# Antibody changes at an acidic surface of a sugar epimerase/dehydratase

This site on the nucleoside-diphosphate sugar epimerase/dehydratase from Waltera posed a problem of charge and water. It consisted largely of loops, with many carboxylates among scattered basic and hydrophobic side chains. Any antibody covering such a surface has to compensate for the water it strips from polar groups.

Target sequence: MYNGVYTIEQYAYMHDTLMKWLKNKINGKSLGQRLLEMDISKVAIYGANELGKMVYNDIKESDVRVECFVDKNADKYSSSAEEIPVIKPSEISLLEKESYVLITPEYYFYEILTDLREKGITQERIISLAMIV

Starting antibody Fv: VH: DVQLQESGPSLVKPSQTLSLTCSVTGDSITKYDSSWIRKFPGNRLEYMGYVSYSGKTFYNPSLKSRISITRDTSKNQYYLDLNSVTTEDTATYYCANRKPYYWGQGTLVTVSA VL: DIVLTQSPATLSVTPGNSVSLSCRASQSVYGQLHWYQQKSHESPRLLIKYATELVSGIPSRFSGSGSGTDFTLSINSVETEDFGMYFCQQDRTDLYTFGGGTKLEIK

In silico complex, binder last:
Amino acid sequence: MYNGVYTIEQYAYMHDTLMKWLKNKINGKSLGQRLLEMDISKVAIYGANELGKMVYNDIKESDVRVECFVDKNADKYSSSAEEIPVIKPSEISLLEKESYVLITPEYYFYEILTDLREKGITQERIISLAMIV
Amino acid sequence: DVQLQESGPSLVKPSQTLSLTCSVTGDSITKYDSSWIRKFPGNRLEYMGYVSYSGKTFYNPSLKSRISITRDTSKNQYYLDLNSVTTEDTATYYCANRKPYYWGQGTLVTVSA
Amino acid sequence: DIVLTQSPATLSVTPGNSVSLSCRASQSVYGQLHWYQQKSHESPRLLIKYATELVSGIPSRFSGSGSGTDFTLSINSVETEDFGMYFCQQDRTDLYTFGGGTKLEIK
């Protein structure tokens, strides 16, 4: 986490999202299934940390194709150790135009949304973890 | 649980349209994407394309406009039409999920005069 | 199209010996490479997903390794039920492609 500490409200919001996700998984509903119900078949996952990787592991078992991770620290990942590529936000133009960007660090959603829009990603292609739980 | 079963003619004449049906039981085809794959003599596999749970399609460019994949959600079935067949289309045709974890038994279609 | 080249085309082995089957991709597929077995008169069966993940119910004598362009399926102590065709498949791109196969047969 870039700032090191979340507020109590931020932790409560994240906890609510994670609890909904967990309840869905227990009831047999994956994030991939939710994405398909929204007519989303391709995603890039913004955030390659522990949460992003857990989101990837949920989605990869579905018909949704995960194109890559997007992370500002992409240079710290070994391509030989990753199942999919990790690209920098500055490389976002490499995404296929059909791909949605799924933002996992929800506290930074609007900052990341603004940056992606400035880089040419239309707002309708940008979603958060909370929107699919 | 989920089972896929191909059906259709085993012999098709050149220039005709090859038409196959996949009947799905155990779950609704509205929950996942549905695909066709074929295996040629000599064991070469070719992914032909899919129809999404919402009815959108993807086709192997090598099949160009000859291929059509459609579905009928009320019958829980999806279909392959391959136009203008030649003897090179002789193959075993499989229905499968888009990620092909589950395959039907396959049906051999011979294209011969 | 991503071309997957499997070698050898045919591998003859005495049961009890170990073998390795190769799959090489024409461009990187990262870890999005999967292995299937197809026995005579059967449909393909998934053995390994994502290069290294053994599928539930598949015997532990099967294992997968590699990333990028070079991948290996290993079978330790081949059993008589293991004879048949083995295919690799990539899903890095929208057009999924398969390797040409390796036939594993009794020596």

All structures and binding outcomes here came from computation, not measurement. The prefixes H: and L: mark the antibody's heavy and light chains, and unprefixed residues belong to the target. Numbering runs sequentially along each chain and follows no antibody scheme.

## 1. H:D33R

The short version for H:D33R: likely better binding than the starting design. In CDR-H1, H:Asp33 had made a backbone hydrogen bond to Asp63 while holding its own negative charge close by. Arginine kept the bond and the packing without forming a salt bridge, so the gain probably came from relieving repulsion. The change was carried forward.

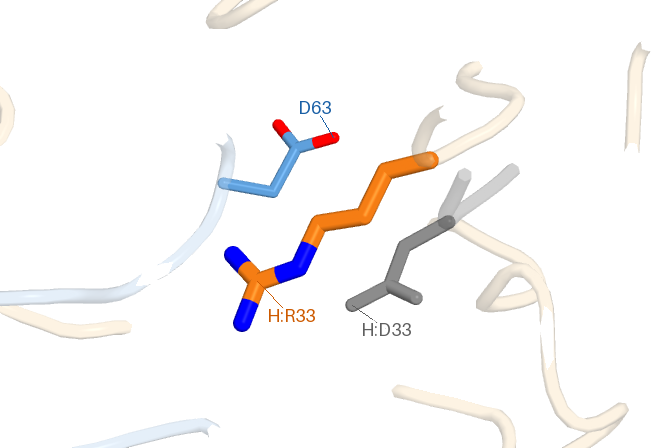
H:D33R beside Asp63, with the old side chain in gray, the new one in orange and target residues in blue. Dashes in these pictures mark polar contacts in a single prediction; the description keeps to bonds found in a majority of the models.

## 2. L:Y30R

L:Y30R was expected to weaken binding and was dropped. The CDR-L1 tyrosine had rested against Ile84 and Pro85. Arginine retained Pro85 and reached the Glu67 backbone, but the antibody shifted. Although H:Arg98 gained a salt bridge to Glu61, L:Gly31 lost its backbone bond to Glu83 and L:Gln32 left Ile84, suggesting that the ring had helped seat the loop.

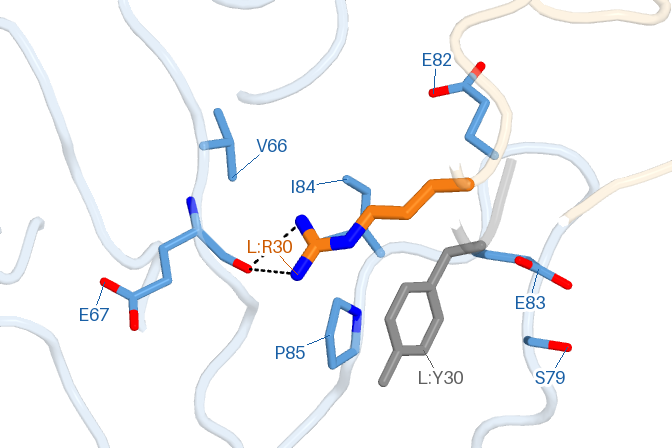
L:Y30R with Glu67, Glu83, Ile84 and Pro85.

## 3. L:D94I

Predicted binding strength for the L:D94I variant was lower than for the best design so far. In CDR-L3, L:Asp94 had formed salt bridges with Lys42 and Arg65, a basic spot on this acidic surface. Isoleucine could not pair with those charges and found no lasting contact, so aspartate stayed.

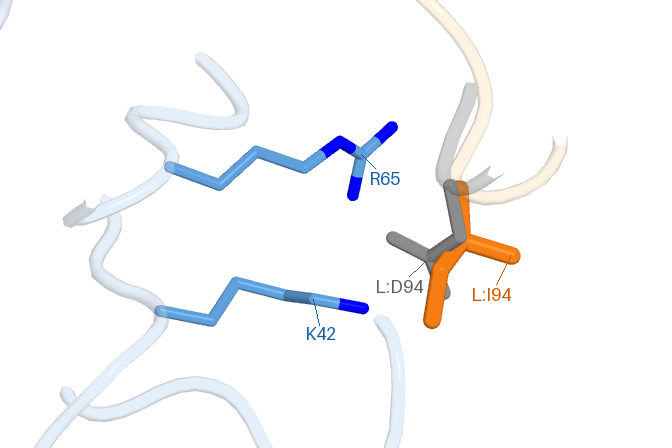
L:D94I with Lys42 and Arg65.

## 4. H:R33L and L:G31K

With H:R33L and L:G31K in place, the target was predicted to be engaged better than by the best design so far. Leucine preserved the Asp63 contacts and added packing against Leu36 and Ser41. In CDR-L1, lysine kept the backbone bond to Glu83 and lay against Ala81 and Glu83. Elsewhere, H:Lys31 met Gln33, and CDR-H3 gained hydrogen bonds to Ser62 and Asp63. Both changes were kept, though this variant could not separate their contributions.

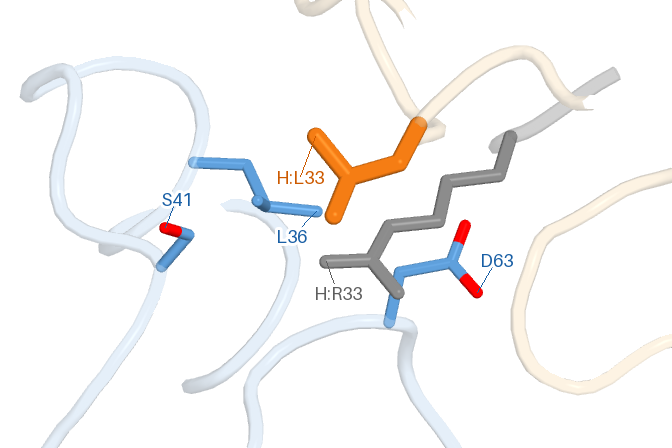
H:R33L with Leu36, Ser41 and Asp63.

## 5. H:Y101R

The modeled complex suggested that H:Y101R tightened binding relative to the best design so far. This CDR-H3 position exchanged a hydrogen bond to Glu61 for a salt bridge, plausibly a better match for the carboxylate. H:Asn97 also engaged Asp63 and L:Tyr30 reached Ser79, while H:Lys99 lost its bond to Ser62. The arginine was carried forward.

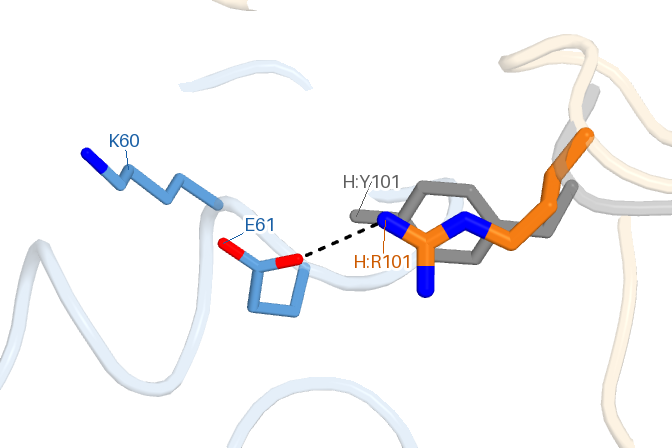
H:Y101R with Lys60 and Glu61.

## 6. H:Y50G

The short version for H:Y50G: likely much worse binding. The CDR-H2 tyrosine had only grazed Ser41, so its direct contact hardly explained the result. With glycine, H:Leu33 left Leu36, H:Ser52 lost its bond to Asp39, and H:Tyr53 lost its bond to the Glu37 backbone. The ring may have braced these neighbors, and it was retained.

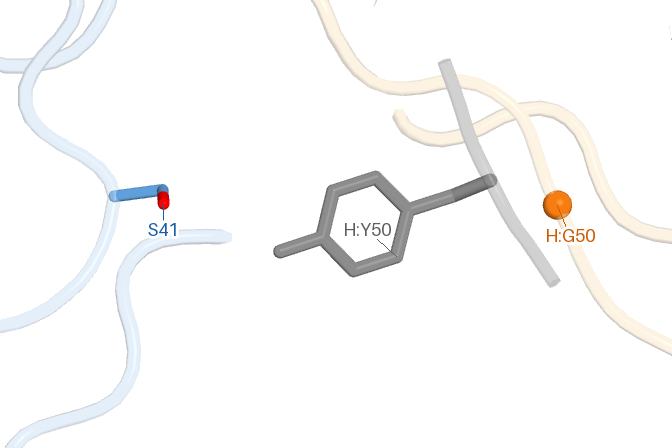
H:Y50G with Ser41.

## 7. H:Y53H

H:Y53H was expected to leave binding about as it was. Tyrosine in CDR-H2 had leaned on Glu37 and hydrogen-bonded to its backbone. Histidine gave up the packing but bonded to the backbones of Leu36 and Glu37, apparently an even trade. It was not adopted.

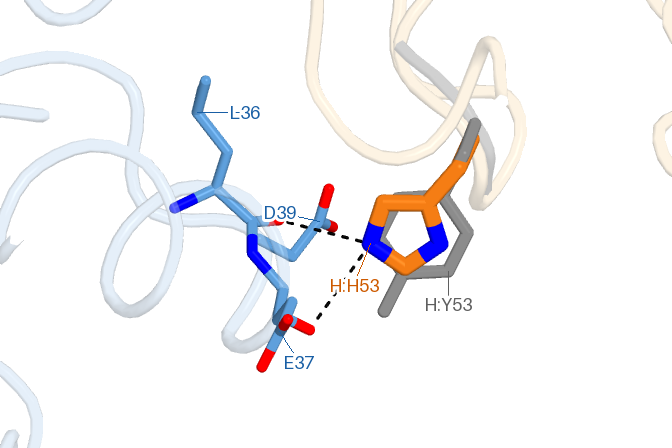
H:Y53H with Leu36, Glu37 and Asp39.

## 8. H:L33Y

Computed binding strength for the H:L33Y variant was far lower than for the best design so far. Tyrosine kept the backbone bond to Asp63 and engaged Ser41, but lost leucine's packing against Leu36 and Asp63. The bonds from H:Ser52 to Asp39 and H:Arg98 to Asp63 also disappeared. The larger ring probably fitted poorly, and leucine stayed.

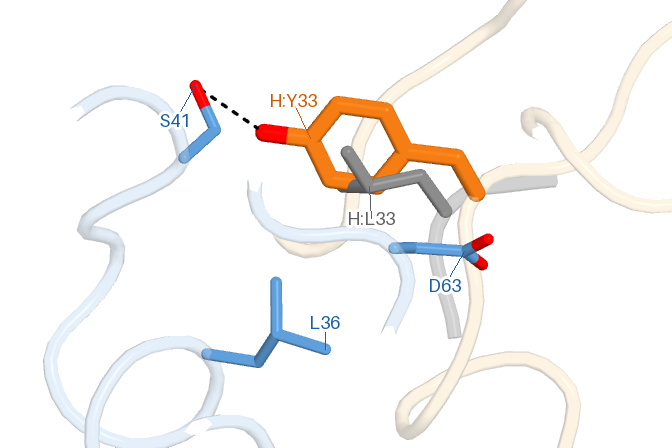
H:L33Y with Leu36, Ser41 and Asp63.

## 9. L:Y30F

With L:Y30F in place, the modeled target was engaged about as well as by the best design so far. Phenylalanine lost Ser79 but still covered Ile84 and Pro85, suggesting that the hydroxyl contributed little. The design kept tyrosine.

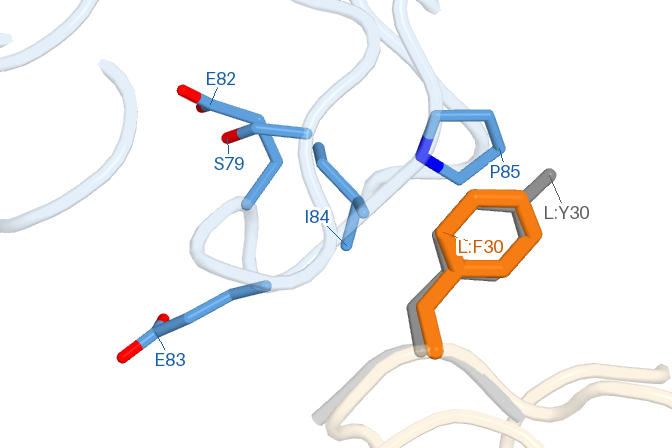
L:Y30F with Ser79, Ile84 and Pro85.

## 10. H:L33R

The modeled complex suggested that H:L33R greatly loosened binding relative to the best design so far. Restoring arginine added a bond to the Asp63 backbone but sacrificed this position's contact with Leu36. Hydrogen bonds from H:Ser52, H:Tyr53 and H:Asn97 were lost too. Arginine had outperformed aspartate here, but this isolated comparison favored keeping leucine, probably for its compact hydrophobic shape.

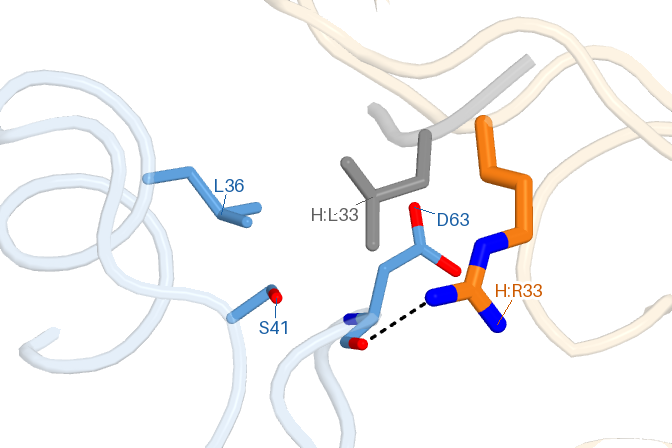
H:L33R with Leu36, Ser41 and Asp63.

## 11. H:R101T and L:D94Y

The short version for H:R101T with L:D94Y: likely much worse binding. Threonine lost the salt bridge to Glu61 and made no stable contact. Tyrosine merely brushed Arg65, where aspartate had paired with Lys42 and Arg65. New CDR-H3 bonds to the target backbone apparently could not compensate. The loss could not be apportioned between the changes, and neither was kept.

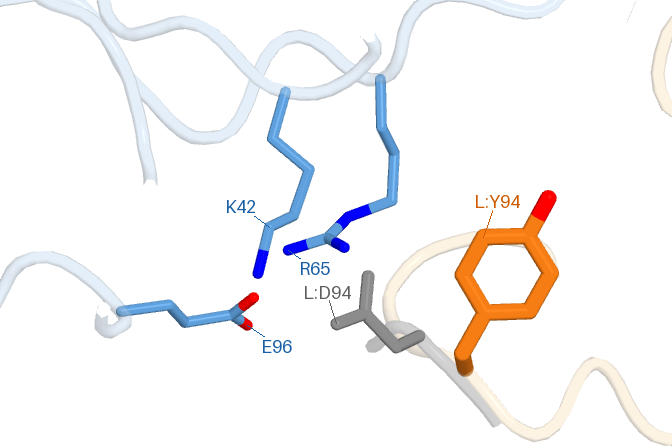
L:D94Y with Lys42, Arg65 and Glu96.

## 12. L:Y50I and L:E53D

Together, L:Y50I and L:E53D were expected to leave binding essentially unchanged. Both CDR-L2 positions let go of Lys60: tyrosine's packing and hydrogen bond vanished, as did glutamate's salt bridge. Isoleucine still touched Glu83, and the shorter aspartate remained near Glu83 but no longer approached Glu61. Reduced repulsion may have offset the losses. The pair was not adopted.

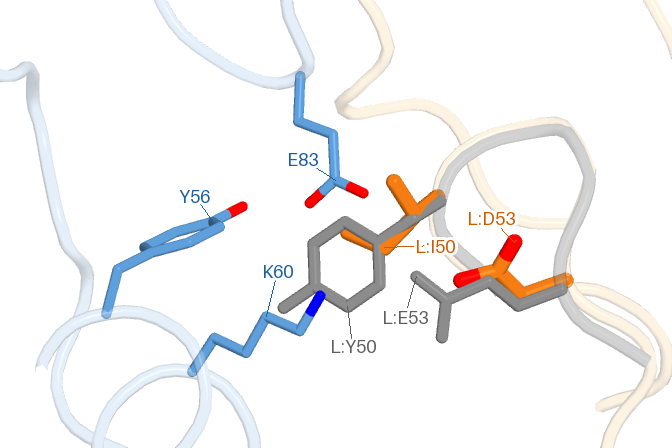
L:Y50I and L:E53D with Tyr56, Lys60 and Glu83.

## 13. L:Y30I

Predicted binding strength for the L:Y30I variant fell below that of the best design so far. Isoleucine settled against Ala81, Glu83 and Ile84, leaving Ser79 and Pro85. L:Lys31 lost its backbone bond to Glu83, and the framework residue L:Ser67 lost its bond to Ser80. Hydrophobicity alone seemed unable to replace a flat ring, so tyrosine stayed.

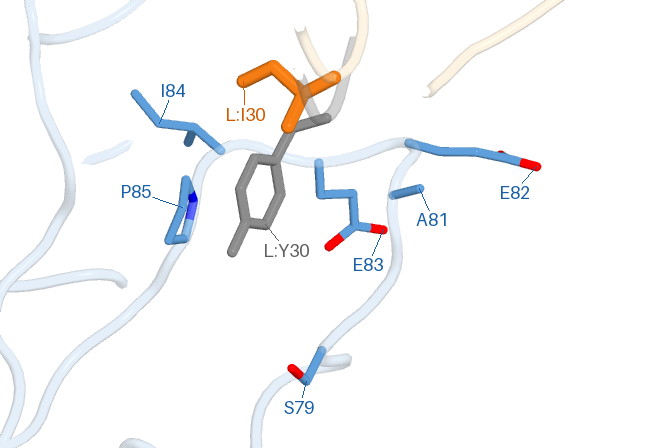
L:Y30I with Ser79, Ala81, Glu83, Ile84 and Pro85.

## 14. H:K31H

With H:K31H in place, predicted engagement of the target roughly matched the best design so far. Histidine kept this CDR-H1 position against Gln33 and added a hydrogen bond to it. That bond may only have repaid the cost of displacing water, and lysine was retained.

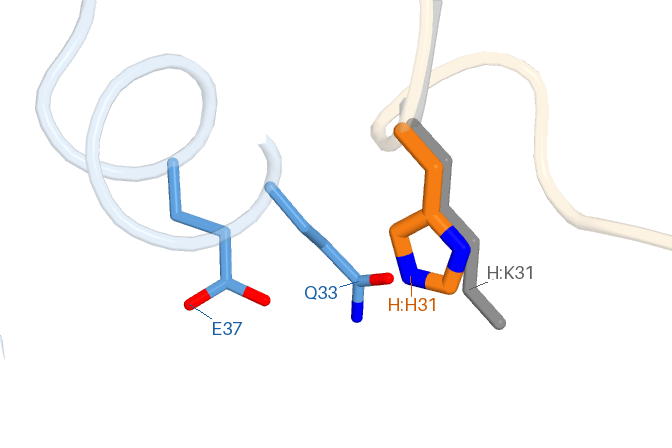
H:K31H with Gln33 and Glu37.

## 15. H:L33F and L:R92K

The modeled complex suggested that H:L33F with L:R92K bound far more loosely than the best design so far. Phenylalanine touched Leu36 and Ser41 and kept the backbone bond to Asp63, but no longer packed against that residue. In CDR-L3, lysine preserved the backbone bond to Arg65 while losing arginine's bond to the Glu67 backbone and its contact with Pro85. Either change could have been responsible, and both were dropped.

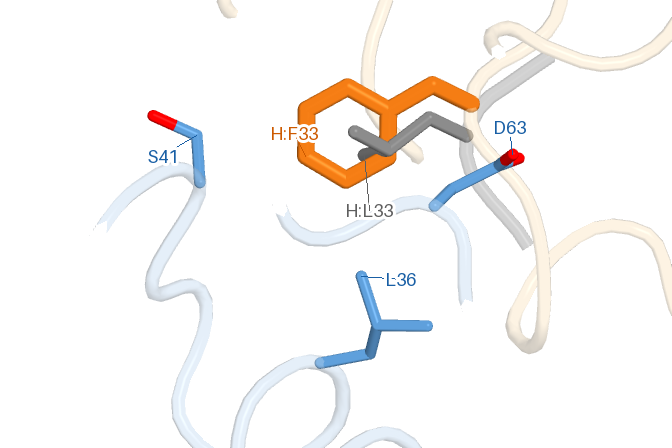
H:L33F with Leu36, Ser41 and Asp63.

## 16. L:K31I and L:Q32R

The short version for L:K31I with L:Q32R: likely much worse binding. Isoleucine stayed against Glu83 but lost the backbone bond, while arginine traded glutamine's contact with Ile84 for a hydrogen bond to Tyr56. L:Tyr50 also left Glu83, and L:Ser67 lost its bond to Ser80. The pair appeared to unsettle the light chain on this target loop and was discarded.

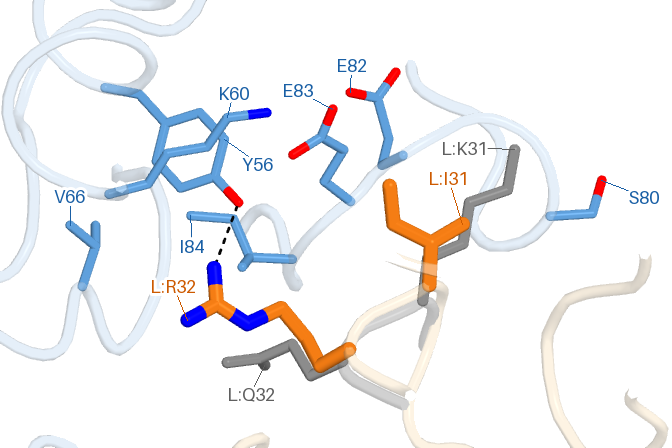
L:K31I and L:Q32R with Tyr56, Ser80, Glu83 and Ile84.

## 17. H:S54R

H:S54R was expected to make little difference to binding. The CDR-H2 serine had hydrogen-bonded to Asp39. Arginine instead lay against Asp39 and bonded to the Glu37 backbone, while H:Lys56 reached the Asp39 backbone. No salt bridge formed despite the nearby acids, and serine stayed.

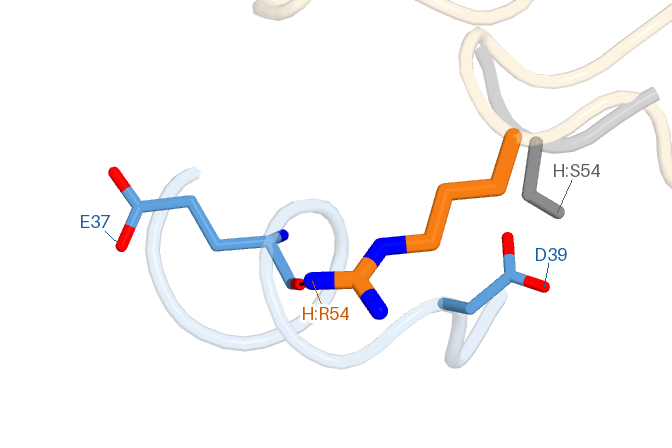
H:S54R with Glu37 and Asp39.

## The resulting design

The best design overall was variant 5, which differed from the start by H:D33L, H:Y101R and L:G31K. It was predicted to bind far better than the starting antibody, and its interface was modeled with confidence.

Final sequence: VH: DVQLQESGPSLVKPSQTLSLTCSVTGDSITKYLSSWIRKFPGNRLEYMGYVSYSGKTFYNPSLKSRISITRDTSKNQYYLDLNSVTTEDTATYYCANRKPRYWGQGTLVTVSA VL: DIVLTQSPATLSVTPGNSVSLSCRASQSVYKQLHWYQQKSHESPRLLIKYATELVSGIPSRFSGSGSGTDFTLSINSVETEDFGMYFCQQDRTDLYTFGGGTKLEIK

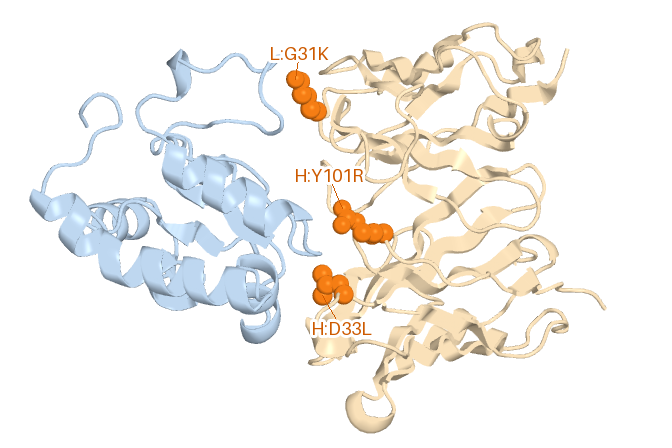
The whole final complex, with the target in pale blue, the antibody in pale orange and side chains that differ from the start as orange spheres.

## What this target wanted from a binder

On the heavy chain, the predictions favored a compact hydrophobic residue, H:Leu33, between Leu36 and Asp63, and a positive charge, H:Arg101, opposite Glu61. They also favored keeping H:Tyr50, probably as support for the residues contacting Leu36, Glu37 and Asp39.

On the light chain, they favored an aromatic ring, L:Tyr30 or L:Phe30, across Ile84 and Pro85, and an acid, L:Asp94, facing Lys42 and Arg65. The case for L:Lys31, L:Gln32 and L:Arg92 was less certain, because these positions changed only in pairs. H:Lys31, H:Tyr53, H:Ser54 and the CDR-L2 pair tolerated the replacements tried without benefit.

The predictions argued against replacing H:Leu33 with a charged residue or tyrosine, stripping H:Tyr50 to glycine, breaking the L:Asp94 salt bridges, or disturbing the backbone pairing with Glu83. Despite the site's acidity, adding positive charge was no general route to better predicted binding, and its value depended on where the side chain sat.